# Side chains at the interface of a minibinder and a DsrE/DsrF-like protein

The starting design was a 90-residue minibinder that laid two helices and their connecting loop against a DsrE/DsrF-like family protein from Eubacteriales. All structures and binding effects here came from computation, not measurement.

Target sequence: MKVILHVNEKDRWDMAIGNIHNLLKLDPELIIEMLVHGEAIVNLEEKVSKSLGIYDDLEELSKKGVKFAACNNTMQKMKIDKNEMCDFVTVVPAGVMELIKKQNEGYSYVKP

Starting binder sequence: SALEKALNEKMDLVVSMLLDIYKREPKVVTLDFARYLWFRSLLYVYAKFNPGYSKKEIAEKGKIEFQNYDQEFLEKLEKESEKYEKEKNQ

Here is the predicted structure of the unmutated complex.
Amino acid sequence: MKVILHVNEKDRWDMAIGNIHNLLKLDPELIIEMLVHGEAIVNLEEKVSKSLGIYDDLEELSKKGVKFAACNNTMQKMKIDKNEMCDFVTVVPAGVMELIKKQNEGYSYVKP
Amino acid sequence: SALEKALNEKMDLVVSMLLDIYKREPKVVTLDFARYLWFRSLLYVYAKFNPGYSKKEIAEKGKIEFQNYDQEFLEKLEKESEKYEKEKNQ
Repeated sequence: MKVILHVNEKDRWDMAIGNIHNLLKLDPELIIEMLVHGEAIVNLEEKVSKSLGIYDDLEELSKKGVKFAACNNTMQKMKIDKNEMCDFVTVVPAGVMELIKKQNEGYSYVKP
Repeated sequence: SALEKALNEKMDLVVSMLLDIYKREPKVVTLDFARYLWFRSLLYVYAKFNPGYSKKEIAEKGKIEFQNYDQEFLEKLEKESEKYEKEKNQ
């Protein structure tokens, strides 16, 4: 089973992360991607994530196979260089295209 | 107290980080965004000093602690952003 979570608002971050943790408890073999754009994308910056105290959790989830995808169009709009992102973050060309692509690949869409 | 020292140190780090983001793209740093980043960073420090508290207790009690620092945080952030704007326009 494959799922893509769509997060663009900072206020929905904790729910999304909690959903990922709960999903992995129910089925550790789930293929999980979290696609981030909008204002929430700053949470994937290394310095921001460490200041918020979420970096270690994100790194652990990444080691468990969770993909954190960042929208390049959002990064360009906010002038975020790739080297500012956590090393495990994958940059995708456009967030909407990634959502379409993954659903065509059989991912279930969740917006927390 | 050690908690107060830690919160003051974190506040300085968050203000510095917000200024770095602001210099990169001013429109990203709204008041709501700045308070979000500070509030979440404060809760992180507060939780470290209260390992026996549940997540609910951290959120509820930490919100009170956030209110105690809100004005100081905003004043520091405003001071630094105004300093940057003056230097940029010179």

The binder's first helix ran past the target's Lys47, Val48 and Ser51 toward Glu45 and Glu84, and its loop lay against the target's Met78 and Lys79. The second helix spanned a target surface stretching from Lys10 and Asp14 to Leu52 and Gly53. Each candidate was made from, and compared with, the best design so far, called the parent sequence.

## The loop and the middle of the second helix

The E25R candidate was examined for binding to the target, and the prediction was a large loss relative to the parent sequence. In the binder's loop, Glu25 had rested against the target's Met78 and formed a salt bridge with its Lys79. With arginine, the binder could not be placed reliably, plausibly because an attraction between opposite charges had become a repulsion.

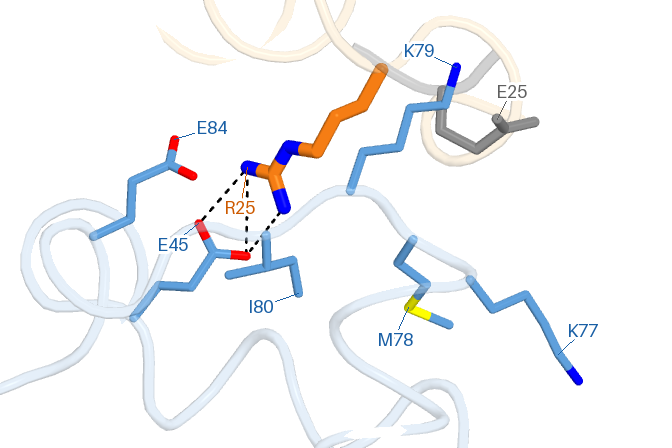
The E25R swap near the target's Met78 and Lys79, with the old side chain in gray, the new one in orange and target residues in blue. Dashes in these pictures mark polar contacts in a single prediction; the text counts only contacts that most of the models share.

Predicted affinity after L37V improved, and this candidate became the parent sequence. Leu37, on the binder's second helix, had leaned on the target's Leu52, which the shorter valine only grazed. Reduced contact did not explain the gain, although leucine's shape may have been an awkward fit.

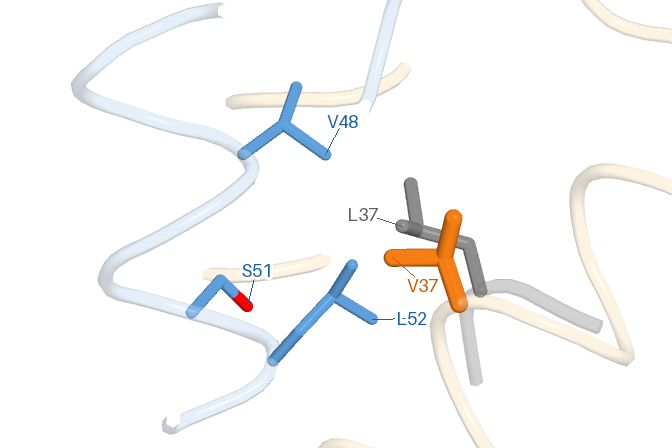
The L37V swap beside the target's Val48, Ser51 and Leu52.

## The first helix and its junction with the loop

Together, R24V/E25Q rendered the binder far less potent at binding in the prediction. The binder's Arg24 had formed salt bridges with the target's Glu45 and Glu84, hydrogen-bonded to the backbone of its Met78, and lain against its Lys79 and Ile80. The swaps removed both this positive charge and the neighboring negative one, and no dependable pose remained. Their separate costs could not be read from this candidate.

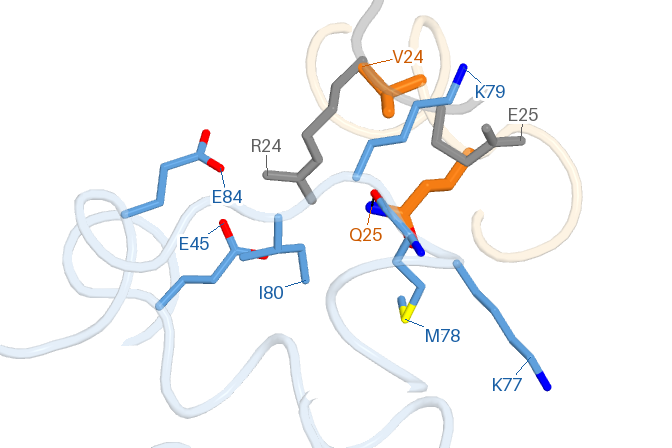
The R24V/E25Q swaps among the target's Glu45, Met78, Lys79 and Glu84.

The E25I candidate was set against the parent sequence, and its computed binding was far inferior. Isoleucine still touched the target's Met78, but lost glutamate's packing and salt bridge with the target's Lys79. Taken with E25R, this suggested that the negative charge itself was valuable, and that hydrophobic contact could not replace it.

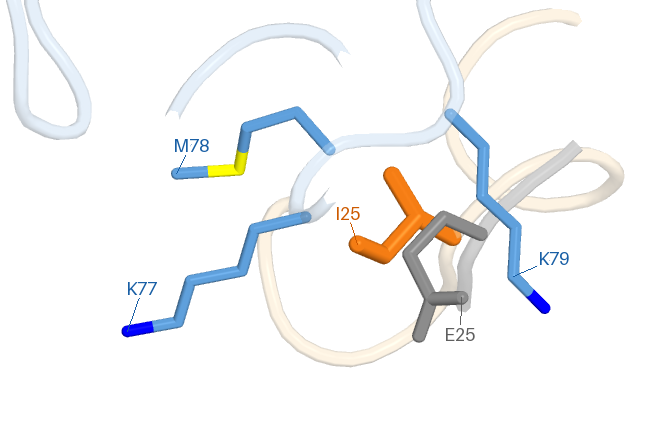
The E25I swap next to the target's Lys77, Met78 and Lys79.

Carrying R24N, the binder formed a modelled interaction much weaker than that of the parent sequence. No trustworthy placement emerged. Asparagine can donate hydrogen bonds, but it is short and neutral, so it probably could not engage the target's Glu45 and Glu84 as arginine's broad, charged tip had.

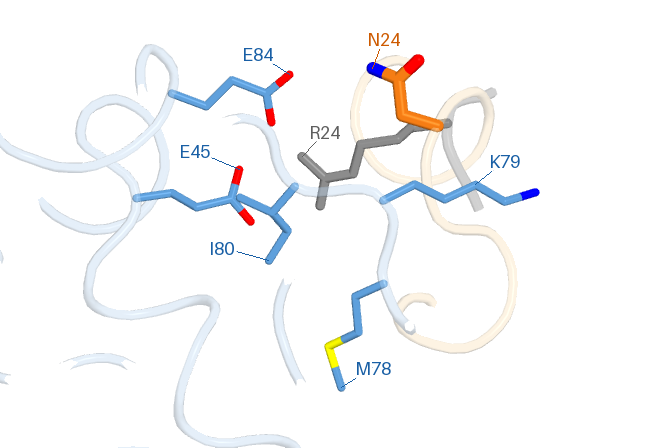
The R24N candidate laid onto the earlier design's pose, near the target's Glu45, Met78 and Glu84.

On the prediction for R24M, binding would be far weaker. Methionine is long and flexible enough to mimic arginine's hydrocarbon stem, which had lain along the target's Lys79 and Ile80, yet the complex was again uncertain. Length without the charged, hydrogen-bonding tip appeared insufficient.

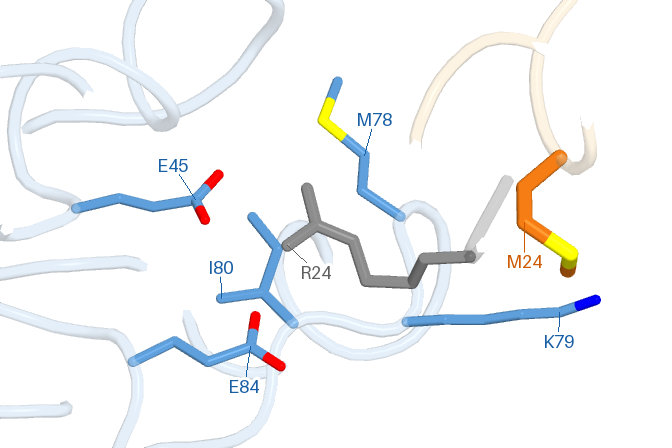
The R24M candidate laid onto the earlier design's pose, near the target's Glu45, Lys79, Ile80 and Glu84.

When binding was examined for K10H/R24E, the computed result was a large loss. On the binder's first helix, Lys10 had hydrogen-bonded to the backbone of the target's Ser51, while Arg24 had paired with the target's glutamates. Neither replacement could be located with confidence. An acid facing other acids was a likely liability, but the histidine may also have contributed.

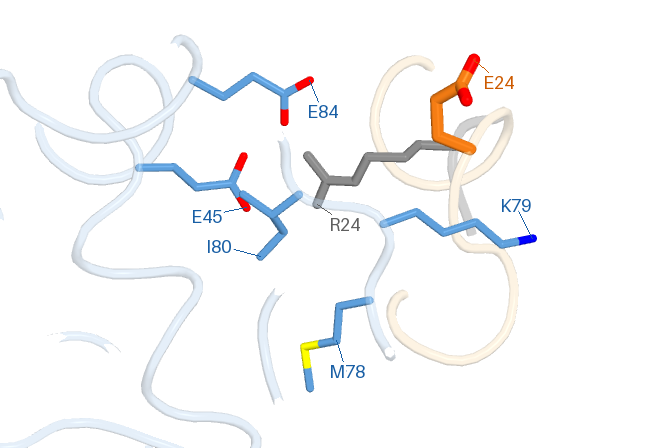
The R24E swap, with the candidate laid onto the earlier design's pose, near the target's Glu45 and Glu84.

Expected affinity after K10E fell sharply, and the binder had no well-defined position on the target. Lysine can donate a hydrogen bond to a backbone carbonyl, whereas charged glutamate cannot. The swap therefore probably broke the link to the target's Ser51.

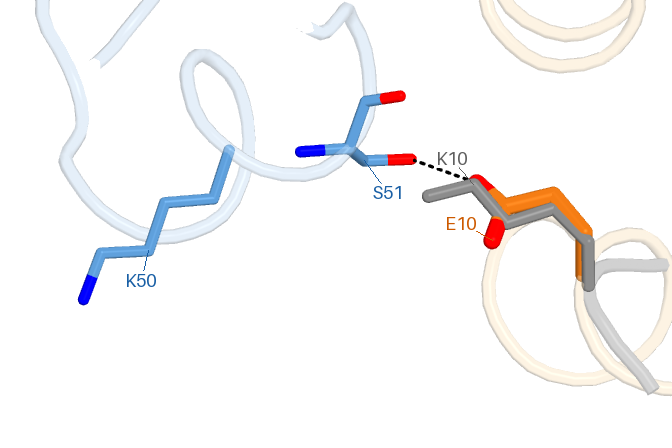
The K10E swap beside the target's Lys50 and Ser51.

## The second helix and the loop before it

S41H appeared, by calculation, to make the binder less potent at binding than the parent sequence. The binder's Ser41 had hydrogen-bonded to both the backbone and the side chain of the target's Ser51. Histidine kept the side-chain bond, bonded to the backbone of the target's Leu52, and pressed against both residues. Elsewhere, the binder's Phe33 gained contact with the target's Glu39, while its Arg24 left the target's Ile80. The bulkier ring may have nudged the binder out of register, outweighing its new contacts.

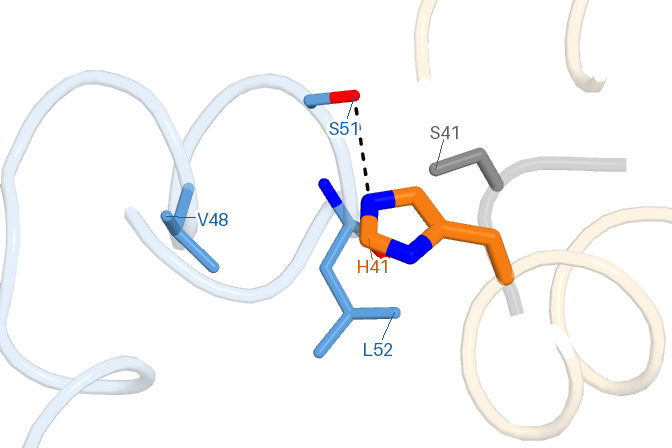
The S41H swap facing the target's Val48, Ser51 and Leu52.

Set against the parent sequence, E25Y/Y36W showed inferior predicted binding. The binder's Tyr25 rested on the target's Lys77 and Met78 but gave up the salt bridge to its Lys79. The binder's Trp36 stayed against the target's Lys10 but lost tyrosine's hydrogen bond to Asn43 and contact with Leu52, both on the target. The binder's Met17 also left the target's Lys47, and its Arg24 parted from the target's Met78 and Ile80. Either swap could have caused the decline.

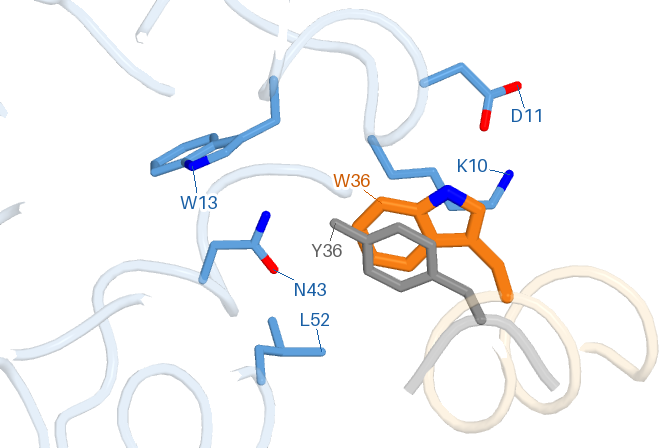
The Y36W swap among the target's Lys10, Trp13, Asn43 and Leu52.

With D32T, the binder was predicted to hold the target far more weakly. The binder's Asp32 had made a salt bridge with the target's Lys10, which neutral threonine scarcely reached. Added packing between the binder's Arg24 and the target's Glu84 apparently did not make up for the missing charge pair.

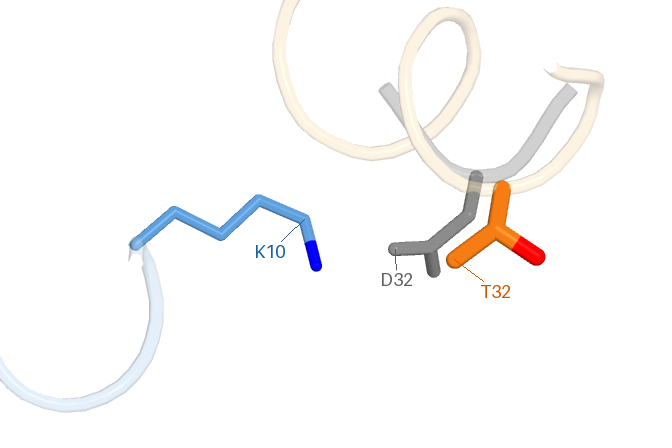
The D32T swap opposite the target's Lys10.

## The target-facing sides of both helices

According to its prediction, M17I would make binding much stronger, and the swap joined L37V in the parent sequence. Met17, on the binder's first helix, had spread across the target's Lys47, Val48 and Ser51, whereas isoleucine touched only Lys47. The contacts alone did not account for the gain. One possibility was that a compact side chain with fewer rotatable bonds gave up less freedom on binding.

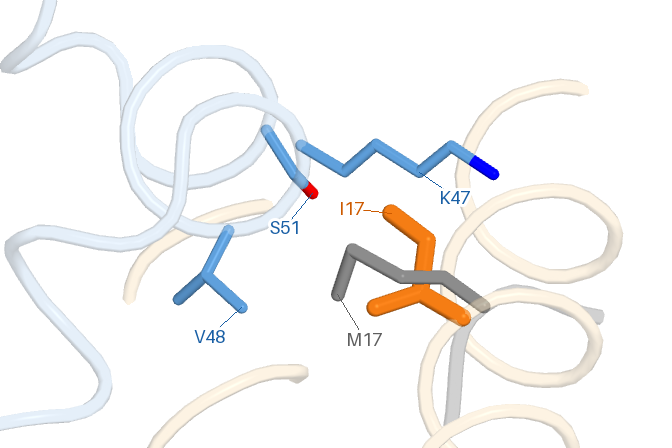
The M17I swap beside the target's Lys47, Val48 and Ser51.

Binding was examined for Y36E, and the modelled result was a large loss relative to the new parent sequence. The binder's Tyr36 had laid its ring against the target's Lys10 and hydrogen-bonded to its Asn43. Glutamate might in principle have paired with that lysine, but no reliable complex emerged, suggesting that charge was a poor substitute for the ring and its hydroxyl.

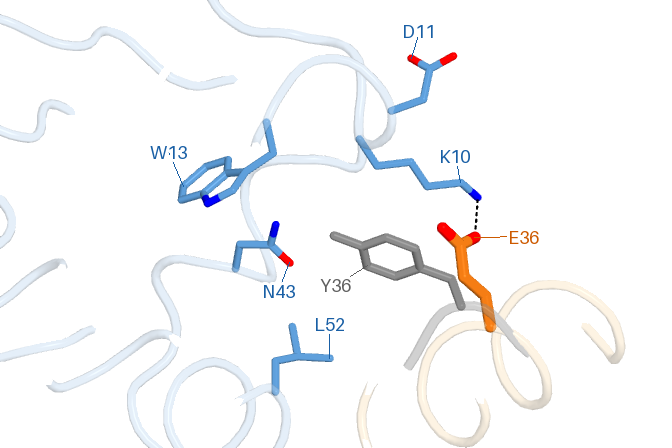
The Y36E swap near the target's Lys10, Asp11, Trp13 and Asn43.

Computed affinity after K10R was greatly reduced. Arginine preserved both the positive charge and the hydrogen bond to the backbone of the target's Ser51, although the binder's Glu25 lost contact with the target's Met78. These small differences did not readily explain so large a drop from a conservative swap.

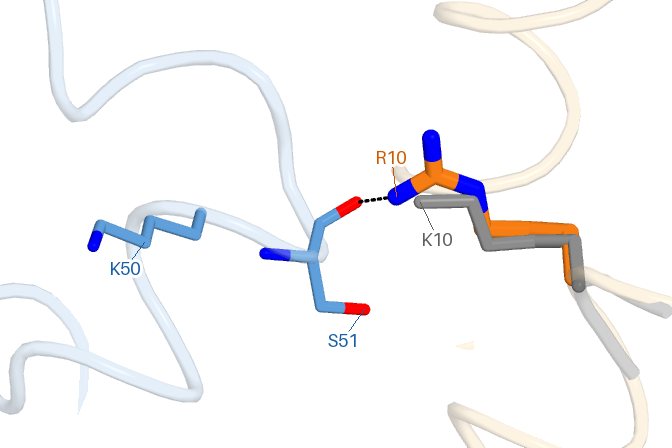
The K10R swap next to the target's Lys50 and Ser51.

Y36T was predicted to leave the binder far less potent at binding the target. Threonine still touched the target's Lys10, but the hydrogen bond to its Asn43 was gone. Both side chains carry a hydroxyl, but tyrosine holds it much farther from the backbone, so reach and ring surface probably mattered.

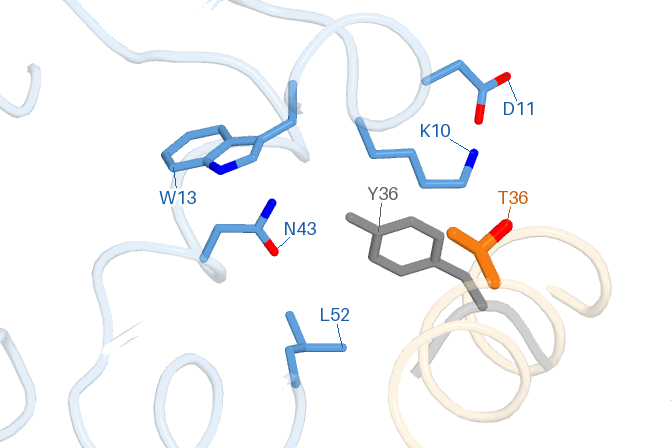
The Y36T swap near the target's Lys10, Trp13 and Asn43.

The D20E candidate was compared with the parent sequence, and its predicted binding was about the same. Asp20, on the binder's first helix, had only brushed the target's Lys47, while the longer glutamate formed a salt bridge with it. The cost of shedding water and ordering a longer side chain may have offset that attraction. The swap was not carried forward.

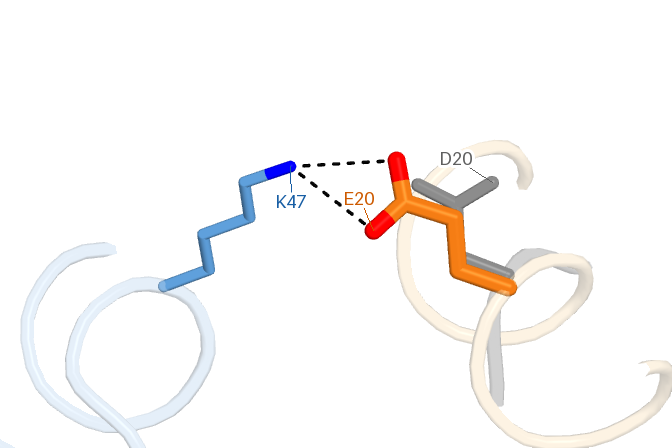
The D20E swap opposite the target's Lys47.

Carrying F33L/V37I, the binder formed a far stronger modelled interaction than the parent sequence, and both swaps were kept. On the binder's second helix, Phe33 had rested on the target's Val42, whereas Leu33 only skimmed that residue and the target's Lys10. The binder's Ile37 settled against the target's Val48, where valine had merely grazed the target's Leu52.

Elsewhere, the binder's Tyr36 gained a hydrogen bond to the backbone of the target's Lys10, and its Glu25 shifted its packing from the target's Met78 to Lys79. The binder's Arg24 added packing against the target's Glu84 but lost hydrogen bonds to the target backbone at Met78 and Lys79. The pair may have let the whole interface seat better, though neither swap could be credited alone.

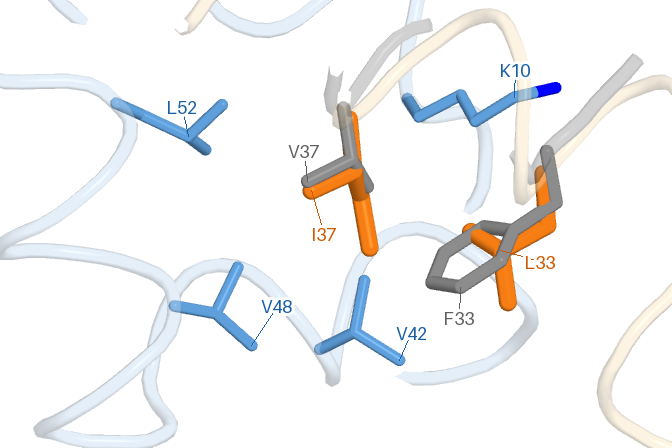
The F33L/V37I swaps among the target's Lys10, Val42, Val48 and Leu52.

## The interface as a whole

The best design overall differed from the start by M17I/F33L/L37I, with position 37 having passed through valine. It was predicted to bind far better than the starting design, and its interface was modelled with confidence. In that model, the binder's retained Asp20 formed a salt bridge with the target's Lys47.

Final binder sequence: SALEKALNEKMDLVVSILLDIYKREPKVVTLDLARYIWFRSLLYVYAKFNPGYSKKEIAEKGKIEFQNYDQEFLEKLEKESEKYEKEKNQ

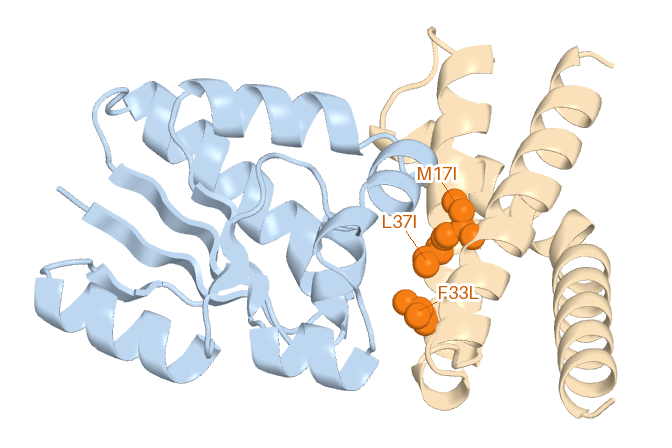
The whole final complex, with the target in pale blue, the binder in pale orange and the side chains that differ from the start as orange spheres.

Against this target, the predictions favored a binder with matched charges: Arg24 for the target's Glu45 and Glu84, Glu25 for the target's Lys79, and Asp32 for the target's Lys10. They also favored particular hydrogen-bonding side chains, with the binder's Lys10 and small Ser41 meeting the target's Ser51, and its Tyr36 reaching the target's Asn43. The binder's Val28, Arg40 and Tyr44 made contacts too, but were never varied.

The predicted gains came from reshaping hydrophobic binder residues, with isoleucine at 17 and the combination of leucine at 33 and isoleucine at 37. The binder changes to avoid, on these predictions, were neutralizing positions 24, 25 or 32, reversing a paired charge, putting a ring such as histidine at 41, and replacing Tyr36 or Lys10, even with a close chemical relative.